Side-chain edits in an antibody Fv directed at an ApeI dehydratase-like protein

The site on this ApeI dehydratase-like domain-containing protein from Pseudoalteromonas luteoviolacea posed a mixed chemical problem. Aromatic rings and a proline lay among amides and charges of both signs, largely in loops, so a binder had to cover nonpolar surface while satisfying the polar groups around it. All structures and binding outcomes described here were computed, and none was measured.

Target sequence: MNKEIKIPESQVVTENQQEVVLQLSITADVMYFQGHFPNAPVLPGVVLLDWAVQFAQRYFPFFSAHVMEVQALKFQKVIHPNSQVILNLNKSGDNKVVFRYHSCEGLHGAGRLLF

Starting Fv: VH: QVQLTESGPGLVAPSQSLSITCTVSGFSLTDYQMHWVRQPPGKGLEWLVVIPGEDQKKYNSALKSRLSISKDNSKSQVFLKMNSLQTDDTAMYYCARERDDVYWGQGTTLTVSS VL: DIELTQSPATLSVTPGDSVSLSCRASQSVYKQLHWYQQKSHESPRLLIKYADERASGIPSRFSGSGSGTDFTLSINSVETEDFGMYFCQQRYSGIFTFGGGTKLEIK

Numbering runs sequentially along each chain. Binder residues are marked VH or VL, and all others belong to the target. Each step was compared with the incumbent, the best design up to that point.

Step 1. VH G53N, VH R99S and VL Y50N were made together. The predicted verdict was a greatly impaired binder, with no reliable pose. VH Arg99 had formed a salt bridge with Glu15, packed against Glu15 and Tyr59, and hydrogen-bonded to the backbones of Asn16 and Tyr59. Serine lacks the reach and charge for that role. However, VL Tyr50 had also rested on Arg58 and VH Gly53 had grazed Gln17, so no single edit could be blamed.

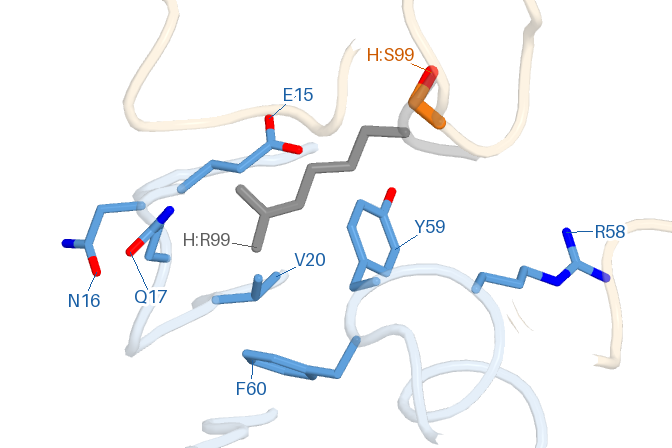
VH R99S overlaid on the earlier pose near target Glu15, Asn16 and Tyr59, with the old side chain gray, the new one orange and target residues blue. Each close-up shows one of several predicted models, with close polar atoms joined by dashes; the text follows the consensus of the predictions, so the two can differ.

Step 2. VL Y30W, checked in silico, looked like a wash. The tyrosine had packed against His66 and hydrogen-bonded to it, whereas tryptophan only brushed it. That contact apparently contributed little, and the starting design remained the incumbent.

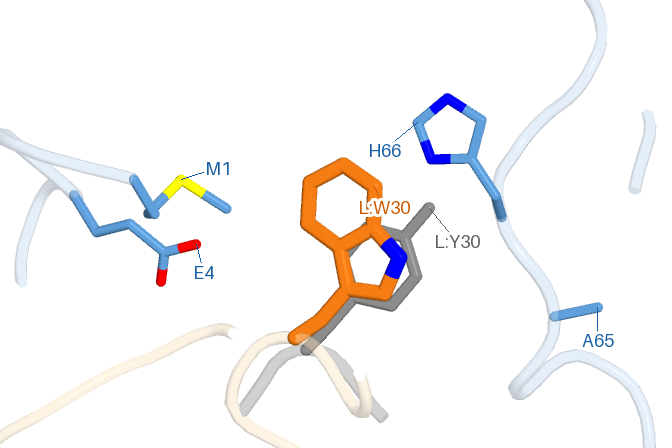
VL Y30W with target Ala65 and His66.

Step 3. The variant with VL Y50W, R91K and Y92T was predicted to bind far worse and had no dependable pose. The original residues had, respectively, packed on Arg58, hydrogen-bonded to the Gln57 backbone, and covered Ala65 and His66. Lysine offers fewer hydrogen-bonding geometries than arginine, and threonine less surface than tyrosine, but these possible costs were not separated.

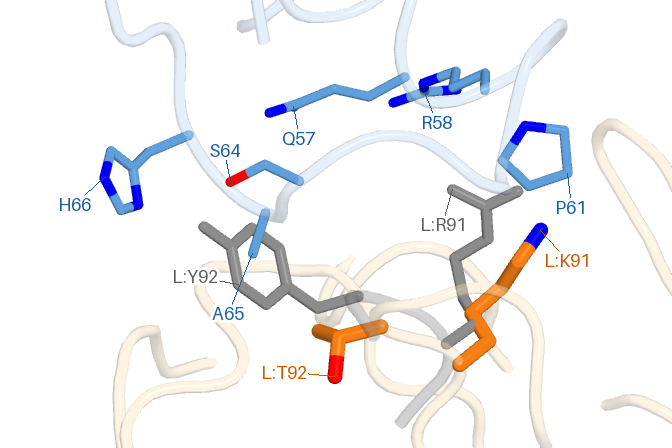
VL Y92T and R91K with target Gln57, Arg58, Ala65 and His66.

Step 4. For VH E54Y, the computed verdict was an impaired binder. The glutamate in CDR-H2 had lain against Gln17, and with tyrosine the complex could not be placed with confidence. A rigid ring may have suited this polar edge less well than a flexible carboxylate.

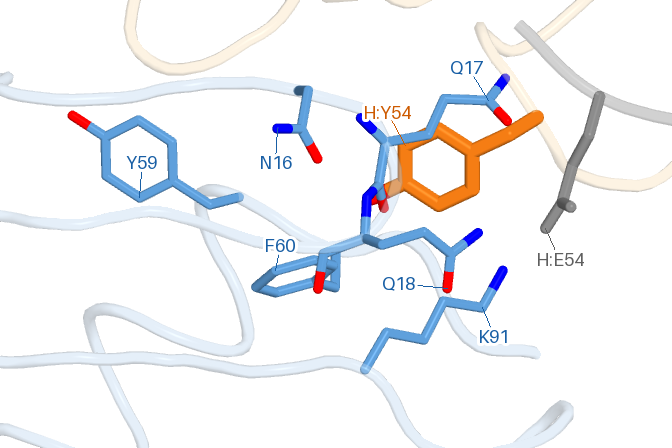
VH E54Y overlaid on the earlier pose near target Gln17, Gln18 and Lys91.

Step 5. Checked in silico, VL S93G looked like an upgrade and became the incumbent. The serine had made no persistent contact, and glycine merely grazed Ser64, so the contacts did not explain the gain. Glycine's backbone freedom may have helped CDR-L3 settle against the target.

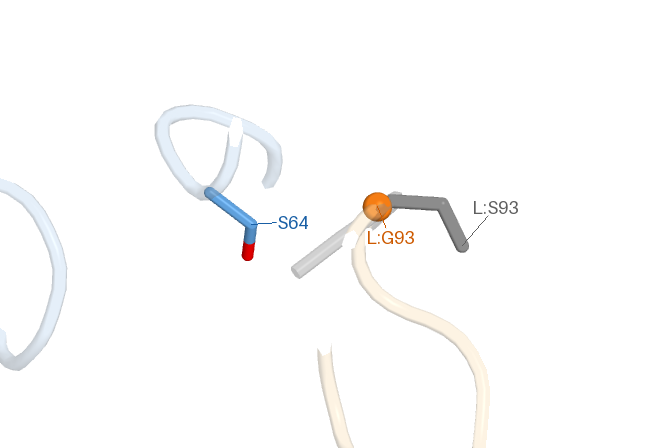
VL S93G with target Ser64.

Step 6. With VH P52S, predicted binding improved, and the edit was carried forward. Both residues packed on Phe62, and the differences lay elsewhere. VH Glu54 gained a hydrogen bond to Gln18 and a salt bridge with Lys91, VH Lys58 bonded to the Phe62 backbone, and VL Asp52 no longer sat near the like-charged Glu4. The VH Asp100 salt bridge to Arg58 and a VH Thr30 backbone bond to Gln17 were lost. Removing proline's constraint plausibly let CDR-H2 fit more closely.

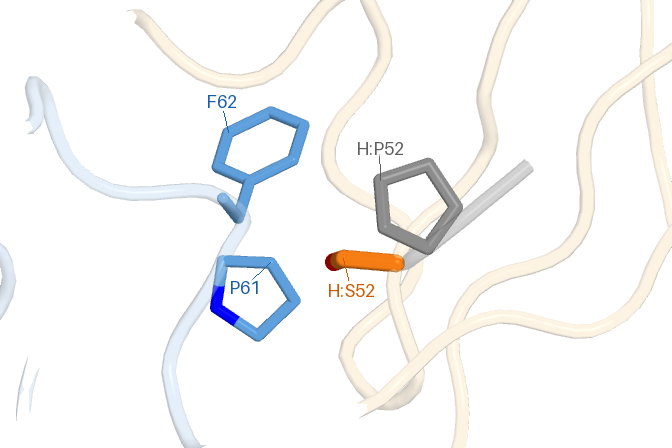
VH P52S with target Pro61 and Phe62.

Step 7. The combination of VH V50P, VL Y30N and VL Y50N drew a predicted verdict of severe impairment, without a credible pose. VH Val50 had packed on Phe62 and VL Tyr50 on Arg58, while VL Tyr30 by then had only skimmed His66. Proline could have distorted the strand, and asparagine cannot replace a ring against arginine, though neither explanation was tested alone.

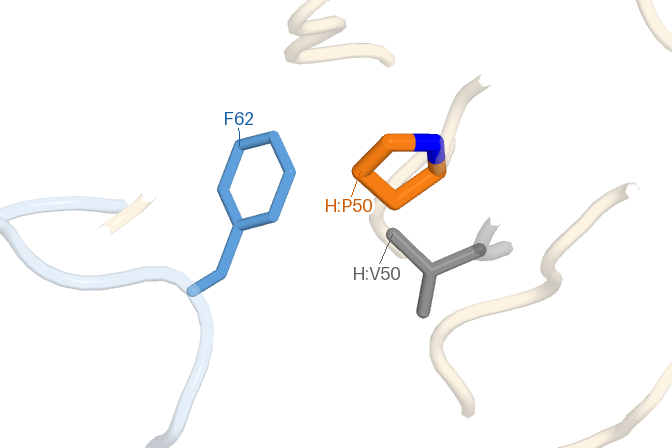
VH V50P with target Phe62.

Step 8. VH D31E looked like a large downgrade in silico. The aspartate in CDR-H1 had packed on Asn16 and hydrogen-bonded to the Gln17 backbone, but the glutamate variant yielded no trustworthy pose. Since the charge was unchanged, the extra methylene probably misplaced the carboxylate at a closely fitted spot.

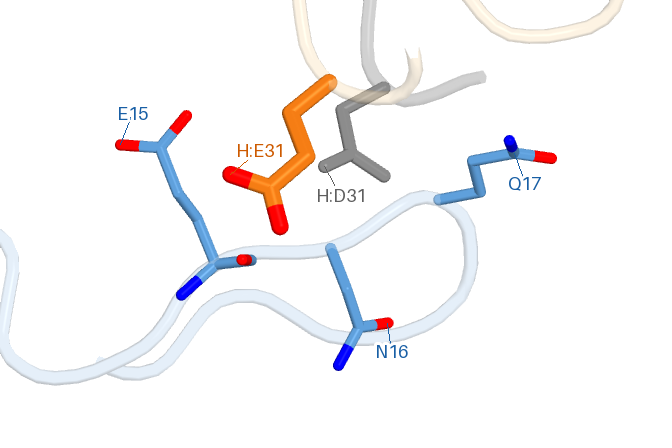
VH D31E with target Glu15, Asn16 and Gln17.

Step 9. VH Q33Y, VH Q56K and VL Y30G together improved predicted binding, and all three entered the incumbent. VH Tyr33 kept the packing on Pro61 and Phe62, a natural setting for a ring, and exchanged glutamine's bond to the Phe62 backbone for one to Gln17. VH Lys56 stayed against Phe62 and added a salt bridge with Asp94, while VL Gly30 gave up a faint touch on His66. Elsewhere, VH Asp100 regained its bridge to Arg58 and VL Gln32 bonded to Ser64. Backbone bonds made by VH Asp31 and VH Lys58 lapsed, as did VL Tyr92 packing on His66. The gain could be credited only to the set.

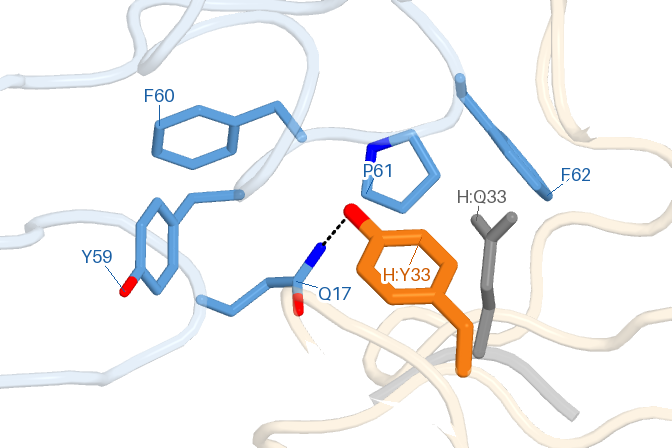
VH Q33Y with target Gln17, Pro61 and Phe62.

Step 10. For VH D100L with VL Y50E and VL G94S, the modelled verdict was a much poorer binder with no settled pose. VH Asp100 had paired with Arg58 and packed on Tyr59, and leucine could not supply the charge. The VL Tyr50 ring also left Arg58. VL Gly94 had used its backbone to bond with Pro61 and Ser64, an approach that a side chain might obstruct. Any of the three could have contributed.

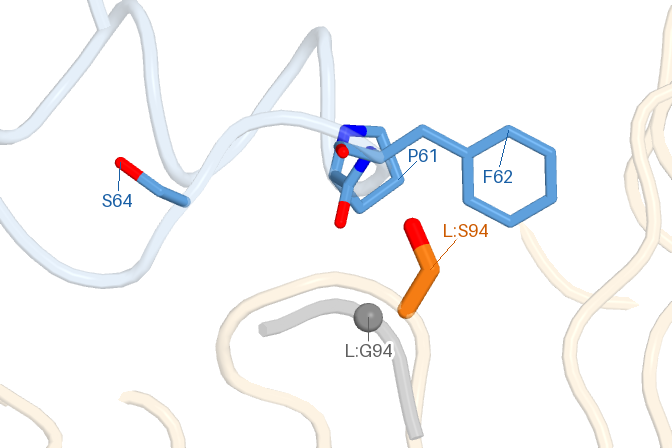
VL G94S with target Pro61, Phe62 and Ser64.

Step 11. VH D31N looked neutral in silico and was not retained. Asparagine preserved the packing on Asn16 and added a bond to the Glu15 backbone. Backbone bonds also formed from VH Thr30 to Gln17 and from VH Asp100 to Arg58, while VL Arg91 lost its packing on Pro61. Read alongside step 8, this suggested that length mattered more than charge at VH position 31.

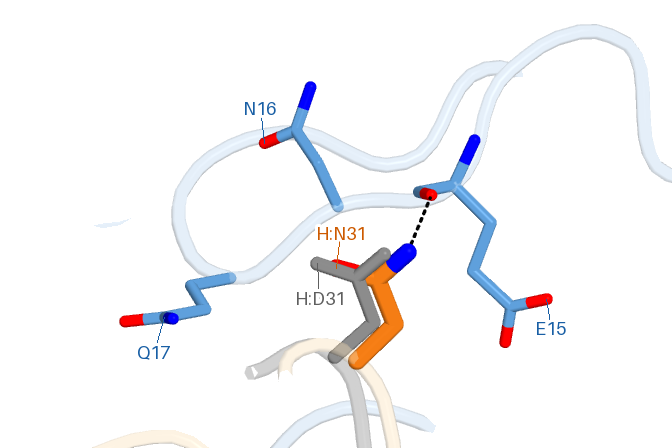
VH D31N with target Glu15, Asn16 and Gln17.

Step 12. With VH K56R, VL Y50E and VL G94Y, predicted binding fell sharply and no convincing pose emerged. Arginine kept the charge with which VH Lys56 had engaged Asp94 beside Phe62. The VL edits were more drastic, again removing the ring from Arg58 and adding bulk where glycine had approached Pro61 and Ser64. They were the likelier causes, although neither was isolated.

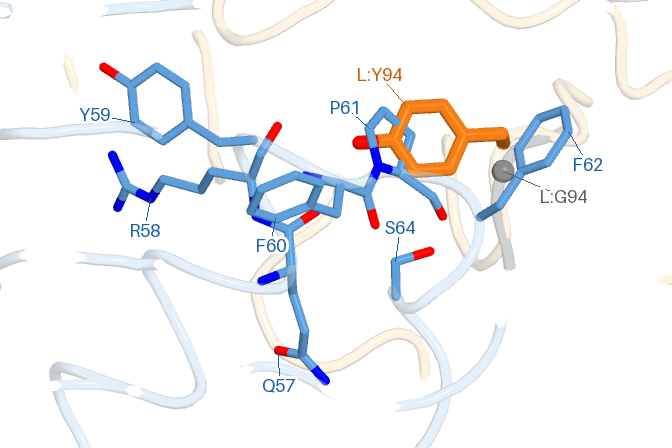
VL G94Y overlaid on the earlier pose near target Pro61, Phe62 and Ser64.

Step 13. VH G53Y, VH D100N and VL G93N gave a predicted verdict of impaired binding. VH Tyr53 packed on Gln17, which glycine had only grazed, and bonded to its backbone, but neighbouring VH Glu54 lost its contacts with Gln17 and Gln18. VH Asn100 kept Tyr59 but forfeited the Arg58 salt bridge. VL Asn93 just touched Pro61, lacking glycine's backbone bond to Ser64, and VH Glu98 no longer packed on Pro61. The new contacts apparently failed to offset these losses.

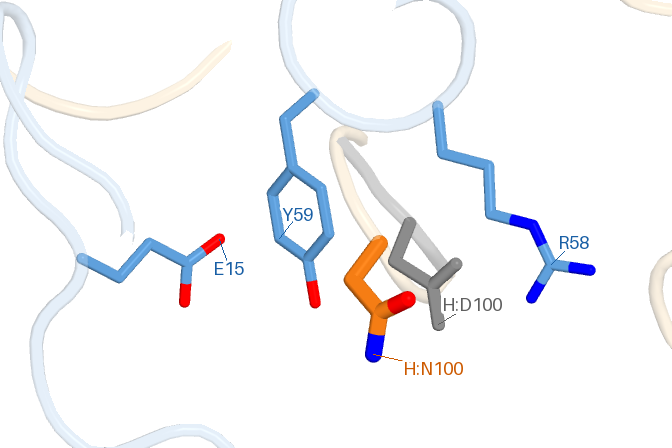
VH D100N with target Glu15, Arg58 and Tyr59.

Step 14. Checked in silico, VH E98I looked like a major downgrade. The glutamate in CDR-H3 had packed on Pro61, whereas isoleucine, although more hydrophobic, made no lasting contact. VH Tyr32 also lost its bond to Glu15, VH Glu54 its packing on Gln17, and VL Gln32 its bond to the Ser64 backbone. Such scattered losses suggested that the glutamate helped position the surrounding loops.

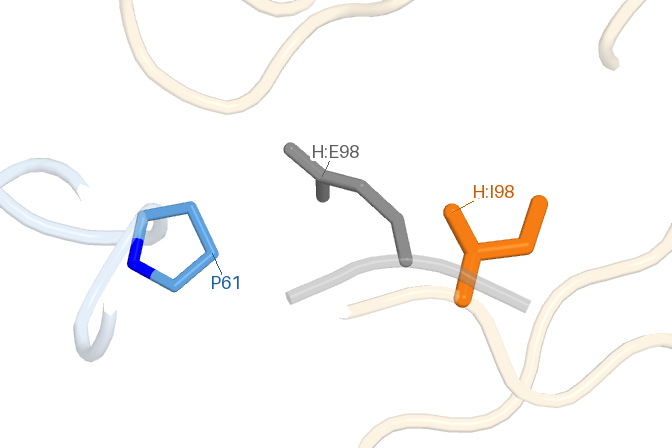
VH E98I with target Pro61.

Step 15. With VL K31Y, predicted binding was essentially unchanged, and the incumbent stood. Lysine had made no consistent contact, while tyrosine packed on Ile5. That peripheral gain may have been cancelled as VL Gln32 lost its bonds to Ser64 and VL Arg91 its packing on Pro61.

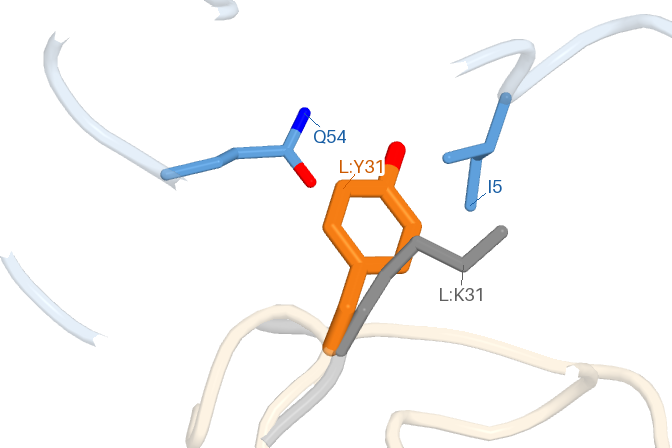
VL K31Y with target Ile5 and Gln54.

Step 16. For VH K56I, the computed verdict was a roughly equivalent binder, and the edit was not kept. Isoleucine maintained the packing on Phe62 without the salt bridge to Asp94. VH Thr30 gained a backbone bond to Gln17, while bonds from VL Arg91 to Ser64 and VL Tyr92 to His66 disappeared. The salt bridge thus seemed dispensable when an aliphatic side chain still covered Phe62.

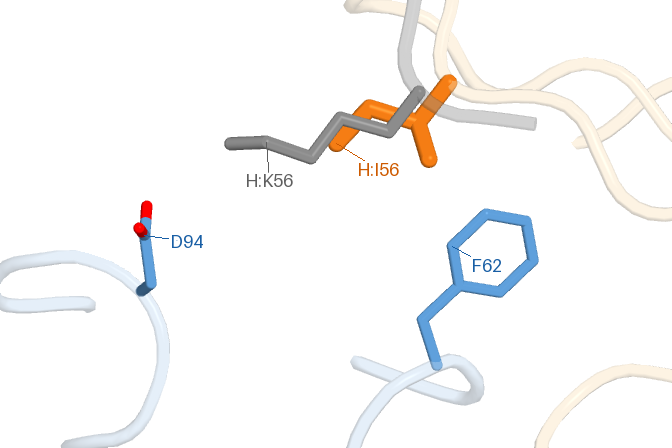
VH K56I with target Phe62 and Asp94.

The best design was that of step 9, carrying VH Q33Y, P52S and Q56K with VL Y30G and S93G. It was predicted to bind far better than the starting Fv, with a confidently modelled interface.

Final Fv: VH: QVQLTESGPGLVAPSQSLSITCTVSGFSLTDYYMHWVRQPPGKGLEWLVVISGEDKKKYNSALKSRLSISKDNSKSQVFLKMNSLQTDDTAMYYCARERDDVYWGQGTTLTVSS VL: DIELTQSPATLSVTPGDSVSLSCRASQSVGKQLHWYQQKSHESPRLLIKYADERASGIPSRFSGSGSGTDFTLSINSVETEDFGMYFCQQRYGGIFTFGGGTKLEIK

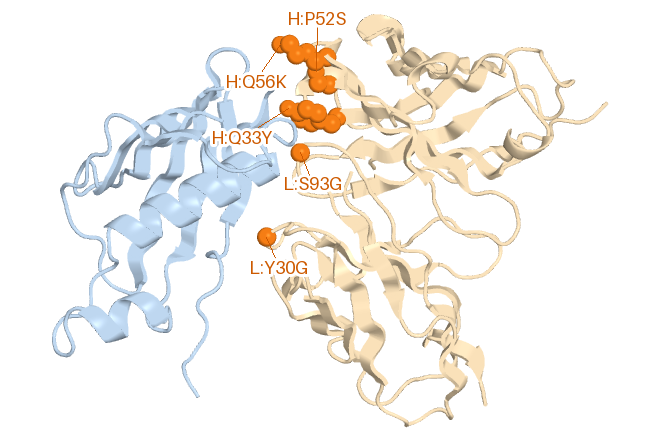
The final complex, with the target pale blue, the binder pale orange and side chains that differ from the start as orange spheres.

Overall, the predictions favored enclosing Pro61 and Phe62 with a ring at VH 33, glutamate at VH 98, and packing from VH Val50, Ser52, Lys58 and either lysine or isoleucine at VH 56. On the polar flank, they favored a short aspartate or asparagine at VH 31 against Asn16, and VH Glu54 towards Gln18 and Lys91. Glycines at VL 93 and 94 let the backbone meet Ser64 and Pro61.

The favored model also held VH Arg99 across Glu15, Asn16 and Tyr59, and surrounded Arg58 with VH Asp100, VL Glu53, VL Tyr50 and VL Arg91. Every variant that replaced VL Tyr50 was predicted to be far worse, although that position, like VH 99, VH 100, VL 91 and VL 94, was only ever changed alongside others. The clearest edits to avoid were lengthening VH 31 to glutamate, putting tyrosine at VH 54 and putting isoleucine at VH 98. Larger rings at peripheral VL 30 and 31 brought no predicted benefit.